The target is a TetR/AcrR family transcriptional regulator C-terminal domain-containing protein from Nocardia farcinica.

Target sequence: MTESTVGAGVTTRRTSEFQGAEIVIGALLRAGLEGREAASCYRALVAVALSYASVEATVMALPSEARAGDREAWSNEYLALSPTRYPSIAAVAAHLADVDEDDQFDLILELFLDAIEVRAKRR

Starting minibinder sequence: DDDDDDDERVMELVRKILKIAARLFRHLGTALLLLIIAAIARGGNPEELREIAEEYQEDADELWEEYIEVLEELES

Computed backbone of the complex, before any changes:
């Protein structure tokens, strides 16, 4: 029973992974990307999502008090930098700590999808 | 036929599918990583990490349902 149960569980997980990949790659092909480029864009999309997952899991594993203090300390460091030496940082320093991770992820997805659309239109 | 309108519709559906898939991958990845951290951790709050991982798994289930709805809309 154990081997059959484990084998079935592994097969189901692999099937879900394969179906997810099939759907995403299929969408990229429908957009007009070709073989190697479609594969590279699929891997890039997965890499973006997993990069965010890695950071998010690490942050969520911290105690809640440490999470809040880290953001405040980070923000104060950028706000304290010399605007003469770091004028570009100074121009945006007040906004750097206000970026929500979900809003940042949505922005990265929109930028990525815009790039995919541009590349698909070149064909 | 109007090829430009069809291309715009396809691209909108592709963008929607890719957004849902990316969010699904993020939430499932986060849940898996939290379960790994909870399994390895000695001391701290492994039960809390498991509860947080469950929330990400529930979010992923909701995204999967939304994904299925988009596929049905595309096929209709």
């Amino acid at each position: 029973m154990t081997e059959s149960t484990v084998g079935a569980g592994v097969t189901t997980r692999r099937t879900s992974e394969f179906q997810g990949a099939e759907i995403v790659i299929g969408a990229l092909l429908r957009a007009g990307l070709e073989g190697r480029e479609a594969a590279s864009c699929y891997r890039a999309l997965v890499a973006v999502a997993l990069s965010y997952a890695s950071v998010e899991a690490t942050v969520m594993a911290l105690p809640s008090e440490a999470r809040a203090g880290d953001r405040e300390a980070w923000s104060n460091e950028y706000l304290a930098l010399s605007p003469t030496r770091y004028p570009s940082i100074a121009a945006v320093a007040a906004h750097l700590a206000d970026v929500d991770e979900d809003d940042q992820f949505d922005l990265i997805l929109e930028l990525f999808l815009d790039a995919i659309e541009v590349r698909a239109k070149r064909r | 036929d109007d090829d430009d309108d069809d291309d715009e519709r396809v691209m909108e559906l592709v963008r929607k599918i890719l957004k849902i898939a990316a969010r699904l991958f993020r939430h499932l990845g986060t849940a898996l990583l939290l379960l790994i951290i909870a399994a390895i951790a000695r001391g701290g709050n492994p039960e809390e990490l498991r509860e947080i991982a469950e929330e990400y798994q529930e979010d992923a289930d909701e995204l999967w349902e939304e994904y299925i709805e988009v596929l049905e809309e595309l096929e209709s």

All structures and binding outcomes described here come from computation, and none has been measured.

The first mutant of the binder, A22G with L33N, is predicted to be neutral. A22, in helix 1, rests against target L45 and L109, which glycine only grazes. Asparagine at 33 keeps leucine's contact with target A57 but loses S54. New contacts may compensate, as binder F25 reaches target L45 and binder Y67 hydrogen-bonds to the backbone of target G20. The starting design remains the parent.

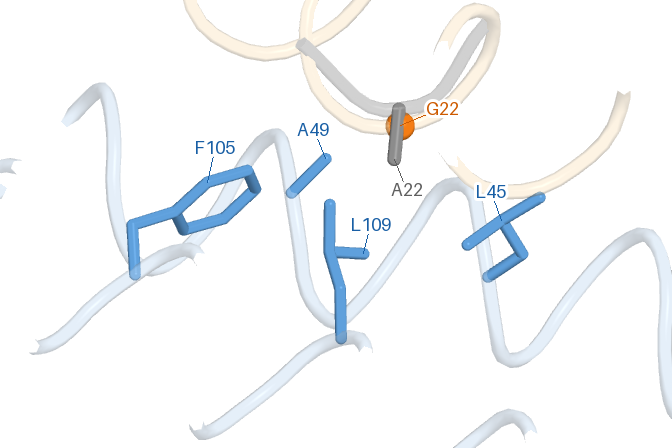
A22G beside target L45, A49, F105 and L109, with the old side chain in gray, the new one in orange and target residues in blue. The close-ups each come from a single predicted structure, whose polar contacts are dashed; a bond that most other predictions lack is treated as absent in the text.

A41Q with L71M comes out ahead in the prediction. Loop position 41 has no lasting contact with the target in either form, and methionine at 71, in helix 2, gives up leucine's contact with target I23. Binder F25 gains a contact with target G20, but the contacts offer no clear explanation for the improvement. Both mutations pass into the new parent.

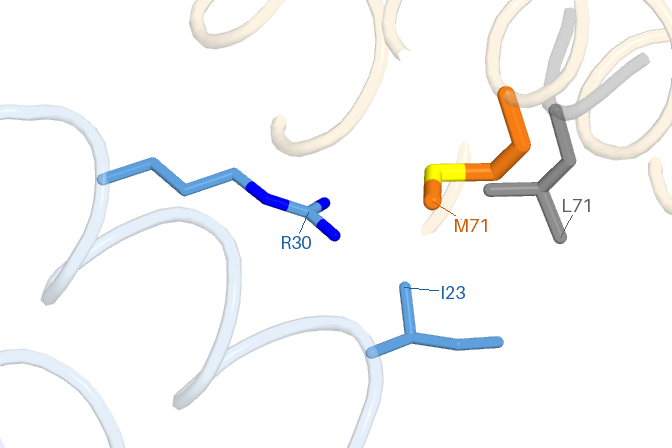
L71M with target I23 and R30.

Q57D with D61E is predicted to be deleterious, and the parent is retained. Neither helix 2 position engages the target steadily, and the one added contact, binder L34 against target A61, does not explain the decline. Aspartate's low helix propensity is a possible cause.

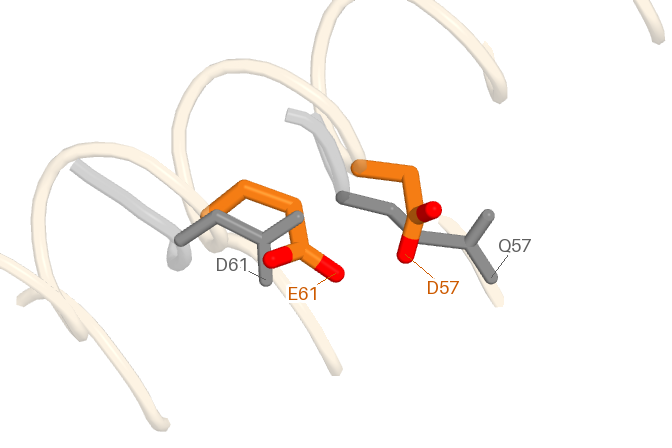
Q57D and D61E, with no target residue near enough to draw.

The mutant carrying R15N and E75D falls behind in the prediction and is dropped. R15, in helix 1, forms salt bridges with target E110, D114 and E117, lies against target L113 and hydrogen-bonds to its backbone. Short, uncharged asparagine retains only the packing. In helix 2, binder D75 merely brushes target R30, so the loss of a positive charge facing the acidic cluster is the likelier cause.

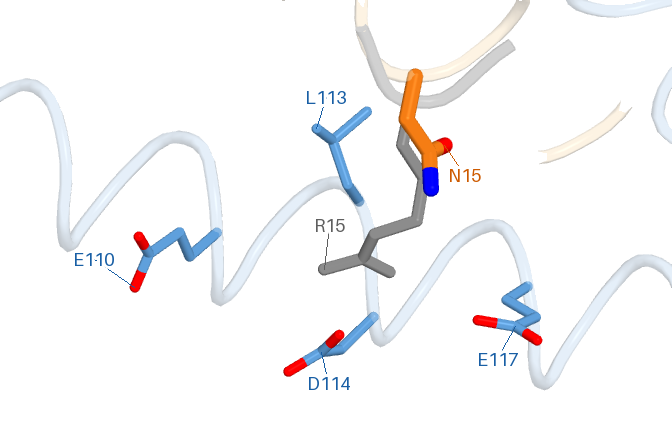
R15N with target E110, L113, D114 and E117.

For M11A with L74K, the prediction is neutral, and the parent stands. Alanine loses the contacts that M11, in helix 1, makes with target A31 and E117, while lysine at 74 replaces packing against target R30 with a nearby like charge. Binder R15 also loses its hydrogen bond to target L113. These costs may be offset as binder V10, A14's precursor V14, and L34 settle against target R30, A31 and A61, respectively.

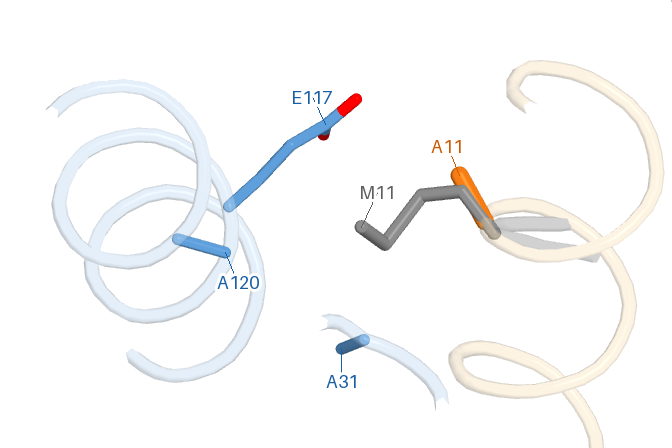
M11A with target A31, E117 and A120.

Combining V14A with R23K is predicted to be beneficial. Both sit in helix 1. The smaller residue at 14 contacts target A31 in place of A27. Lysine at 23 preserves the salt bridge to target D106 and lays its aliphatic stem against target F105 and L109. Binder V10, A22 and L34 also gain contacts, which suggests that the whole helix seats better, although neither mutation can be credited alone. This mutant becomes the parent.

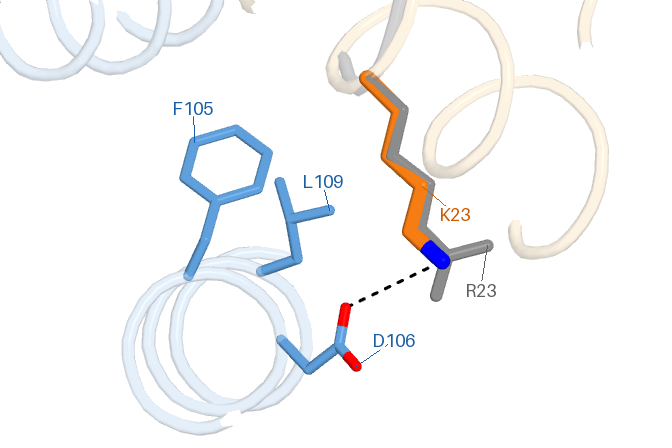
R23K with target F105, D106 and L109.

K23I with F25Y comes out far behind in the prediction and is discarded. Isoleucine cannot form the salt bridge to target D106 and scarcely reaches target F105 and L109. Tyrosine at 25 keeps the ring's contacts with target V24 and V46 but loses G20. The cost could come from leaving an acid unpaired, from bringing a hydroxyl into a largely nonpolar site, or from both.

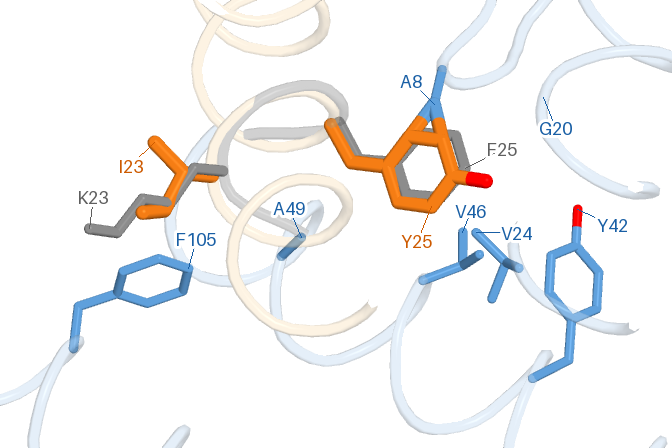
F25Y and K23I with target residues including G20, V24, V46 and F105.

The pair M11I and I17L is predicted to be strongly deleterious, leaving the parent in place. Position 11 loses target A31 and E117, and position 17, also in helix 1, shifts from target A27 to V24. Binder A14, R15 and F25 lose interactions too. Since the mutant containing M11A tolerates the same loss at 11, altered side-chain branching at either site may be disturbing the fit of the helix.

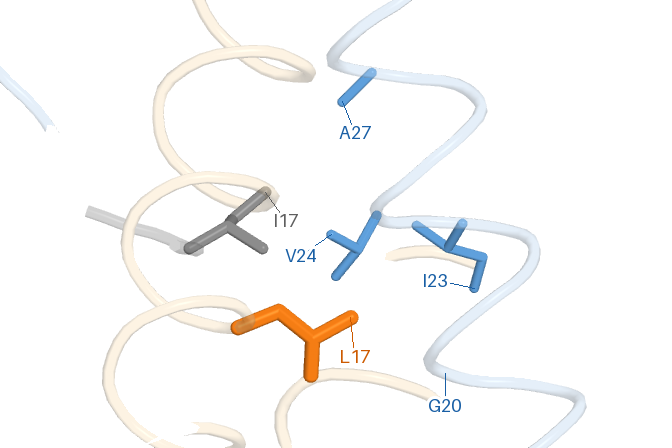
I17L with target G20, I23, V24 and A27.

With R26L and G43L, the design drops far behind in the prediction and is set aside. In the parent, R26 of helix 1 lies along target Y52 and F105 and forms salt bridges with target E56 and D102, whereas loop residue G43 only skims target A61. The mutant cannot be placed reliably on the target, so its contacts are unknown. Leucine's lack of charge and reach at 26 is a plausible cause, though replacing a flexible loop glycine may contribute.

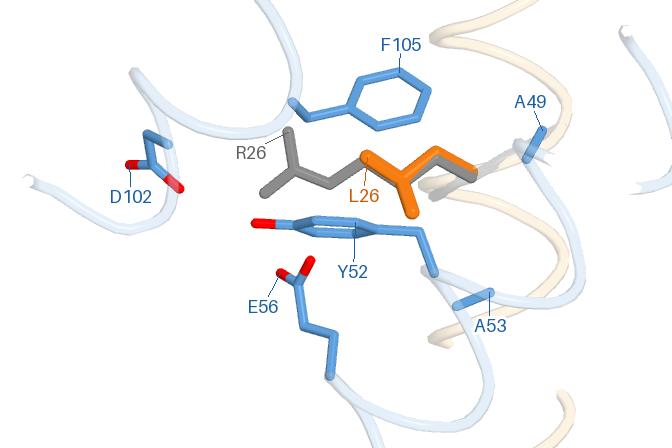
R26L with target residues including Y52, E56, D102 and F105.

I17R with Y56R is predicted to be highly deleterious, and neither is kept. Arginine at 17 still contacts target A27, but brings a charge to a nonpolar partner. Binder Y56, in helix 2, hydrogen-bonds to target E56 and rests against it and target M60. Its replacement makes only a glancing contact with M60 and forms no salt bridge, a reminder that opposite charges need suitable geometry to pair.

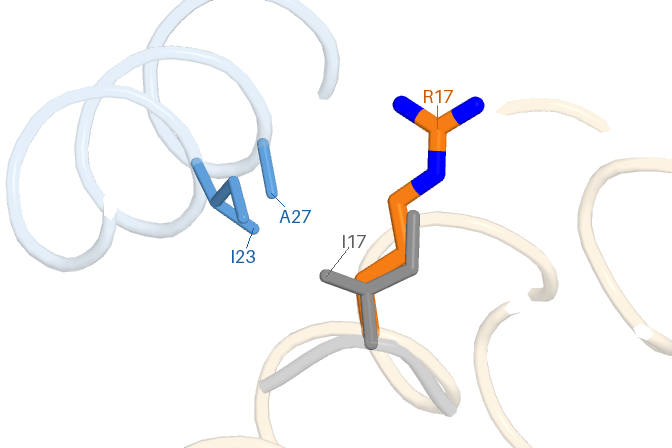
I17R with target I23 and A27.

The prediction puts L18V with I37W far behind the parent, which is retained. L18, in helix 1, spans a hydrophobic patch formed by target V24, A27, L28 and L113. Of these, the shorter valine keeps only L113, while adding target L45, and binder M11, A14 and R15 lose interactions. At the end of the helix, tryptophan extends the contact at 37 from target A61 to A57 and T58. Poorer filling at 18 probably outweighs that added surface.

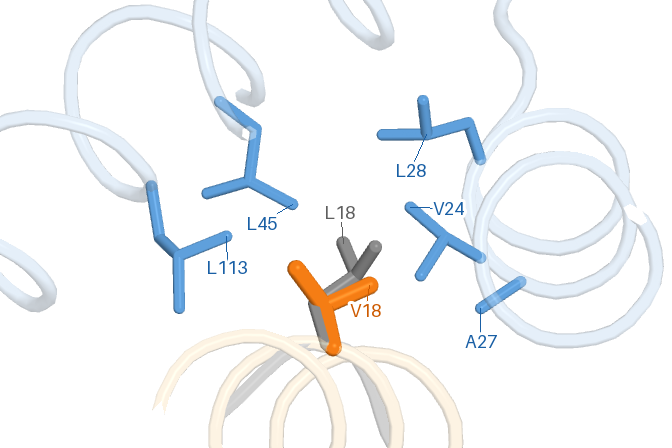
L18V with target V24, A27, L28, L45 and L113.

R15P with I37F is predicted to be deleterious and is not carried forward. Proline still touches target L113, but loses the hydrogen bond and the salt bridges to target E110, D114 and E117, and may distort the helix. Phenylalanine at 37 adds a contact with target A57. As with R15N, leaving the acidic cluster without a partner seems the likely cost.

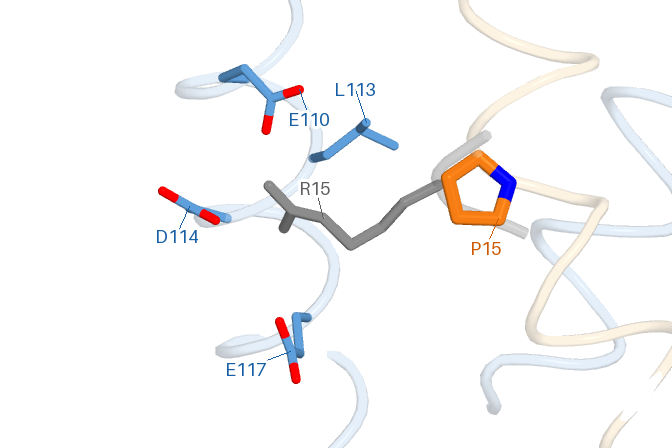
R15P with target E110, L113, D114 and E117.

A21L together with T30F comes out far behind in the prediction, so the parent stays. Both enlarge small residues in helix 1. A21 lies just within reach of target I23 and V24, while T30 fits against target E56 and A57 and hydrogen-bonds to the glutamate. No dependable bound structure emerges for the mutant. Crowding at either site and loss of the threonine hydroxyl are possible reasons.

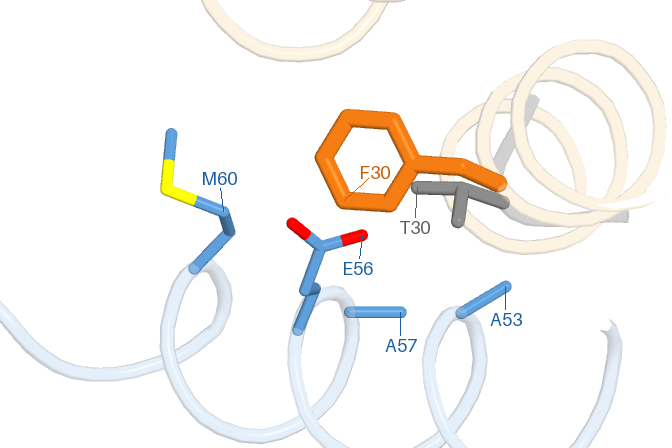
T30F with target A53, E56, A57 and M60.

M11Q with Y56H is predicted to be deleterious and is dropped. Glutamine keeps contact with target A31 and hydrogen-bonds to its backbone, but loses target E117. Histidine gives up tyrosine's hydrogen bond to target E56 and its packing against target M60, and binder I52 also parts from M60. Taken with Y56R, this suggests that tyrosine's length and hydroxyl suit the site, although neither mutant changes it alone.

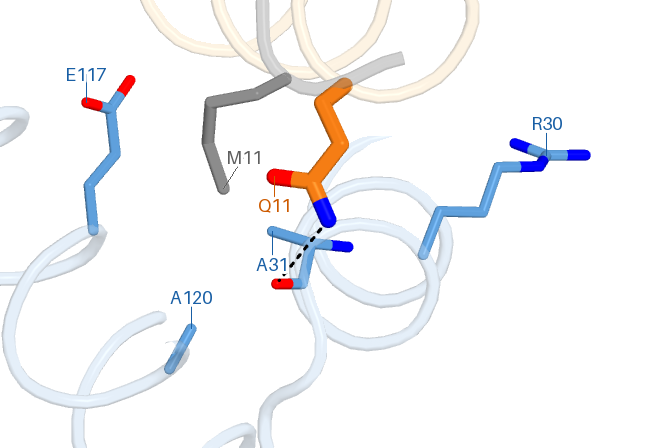
M11Q with target R30, A31, E117 and A120.

I17V with I37T comes out level in the prediction, and the parent is unchanged. Valine, β-branched and nonpolar like isoleucine, maintains the contact with target A27. Threonine at 37 barely reaches target A61, while binder F25 gains target A49. Isoleucine's contact at 37 therefore seems to contribute little.

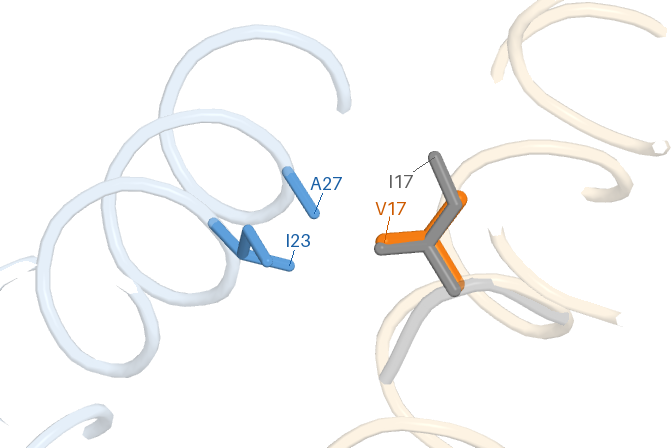
I17V with target I23 and A27.

The mutant with G29P and G44K is predicted to be strongly deleterious and is discarded. Binder G29 lightly touches target A53, and G44 does the same with target A61. The mutant's placement is too uncertain to assign contacts. Proline within helix 1 would be expected to disrupt backbone hydrogen bonding, and lysine may be a poor fit for the loop conformation at 44.

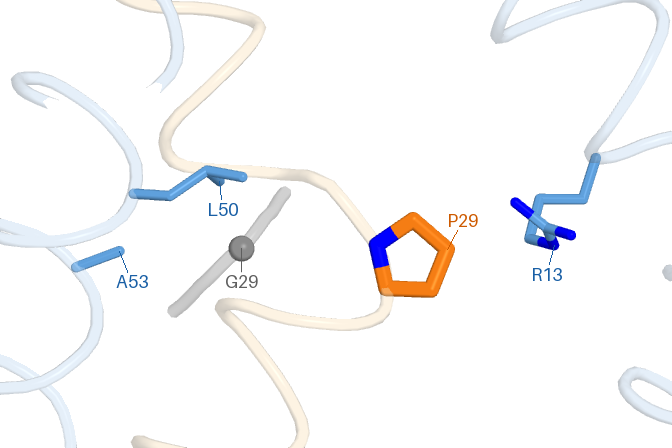
G29P, overlaid on the parent's pose, with target R13, L50 and A53.

A21Q with A22S ends far behind in the prediction, and neither is adopted. Glutamine forms a hydrogen bond to target Y42, and serine retains alanine's contacts with target L45, F105 and L109. However, binder M11, A14 and R15 lose interactions. The larger residue at 21 may displace the helix, consistent with the mutant containing A21L, and the serine hydroxyl may be costly to bury among hydrophobic neighbors.

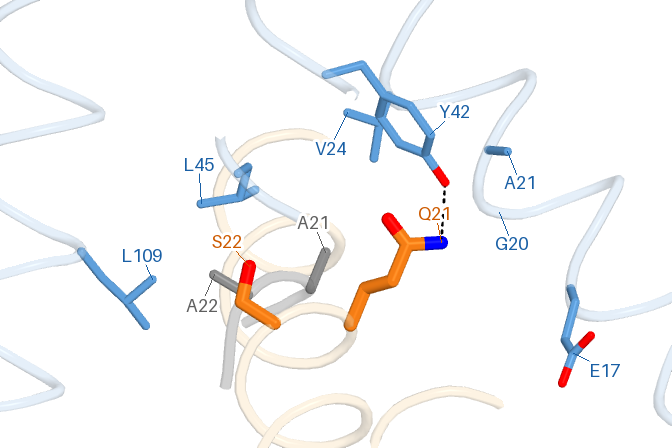
A22S and A21Q with target residues including V24, Y42, L45 and L109.

K19R with I37Y is predicted to be beneficial. Arginine at 19, in helix 1, preserves lysine's salt bridge to target E110 and contact with L109, and also reaches target L113. Tyrosine at 37 covers target A57 as well as A61 and hydrogen-bonds to target T58. Binder G44 gains a backbone hydrogen bond with target A61, while binder I52 loses target M60. That backbone bond also appears in the unfavorable mutants containing I37W and I37F, so it does not ensure a gain. Either mutation could supply the benefit, and both are kept.

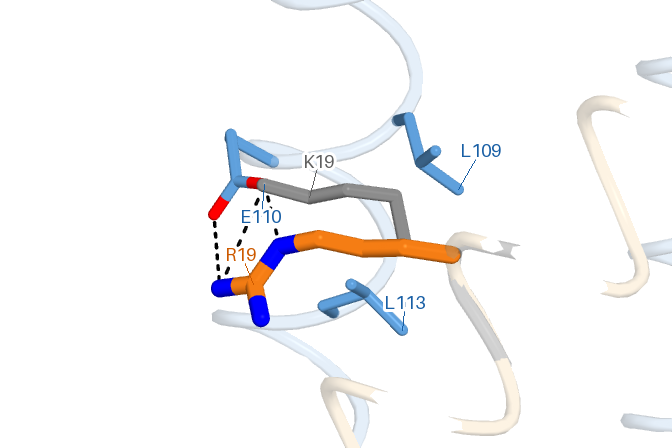
K19R with target L109, E110 and L113.

This last mutant is the best design overall. It carries V14A, K19R, R23K, I37Y, A41Q and L71M, has a confidently modelled interface, and comes out far ahead of the starting design in the prediction.

Final sequence: DDDDDDDERVMELARKILRIAAKLFRHLGTALLLLIYAAIQRGGNPEELREIAEEYQEDADELWEEYIEVMEELES

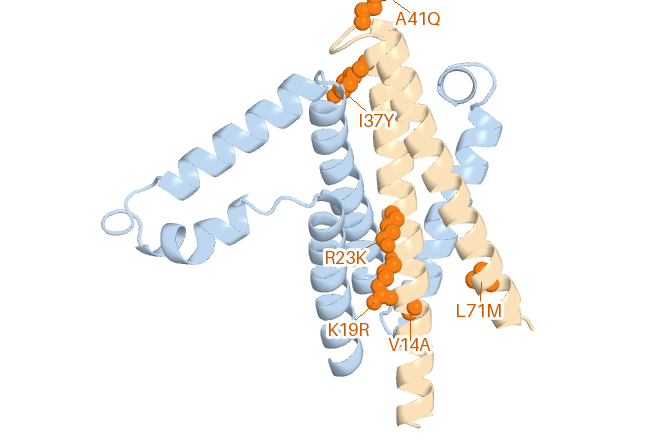
The final complex, with the target in pale blue, the binder in pale orange and side chains that differ from the start as orange spheres.

Against this target, the predictions favor a binder helix that combines long, positively charged side chains with closely fitted nonpolar ones. Binder R15 pairs with target E110, D114 and E117, R19 with target E110, K23 with target D106, and R26 with target E56 and D102. Each also lies against a hydrophobic or aromatic residue. Alongside them, the favored binder has leucine at 18, phenylalanine at 25, isoleucine or valine at 17, and small residues at 14, 21, 22 and 29. Hydroxyl groups serve where they have partners, with binder T30 and Y56 bonding to target E56 and binder Y37 to target T58.

The predictions disfavor mutants that remove the charges at binder positions 15, 23 or 26, shorten L18, enlarge A21 or T30, replace Y56, or put proline in helix 1. Leucine or arginine at 17, added hydroxyls at 22 or 25, and replacement of the loop glycines also warrant caution. Because every mutant carries a pair of mutations, these preferences for individual positions remain inferences.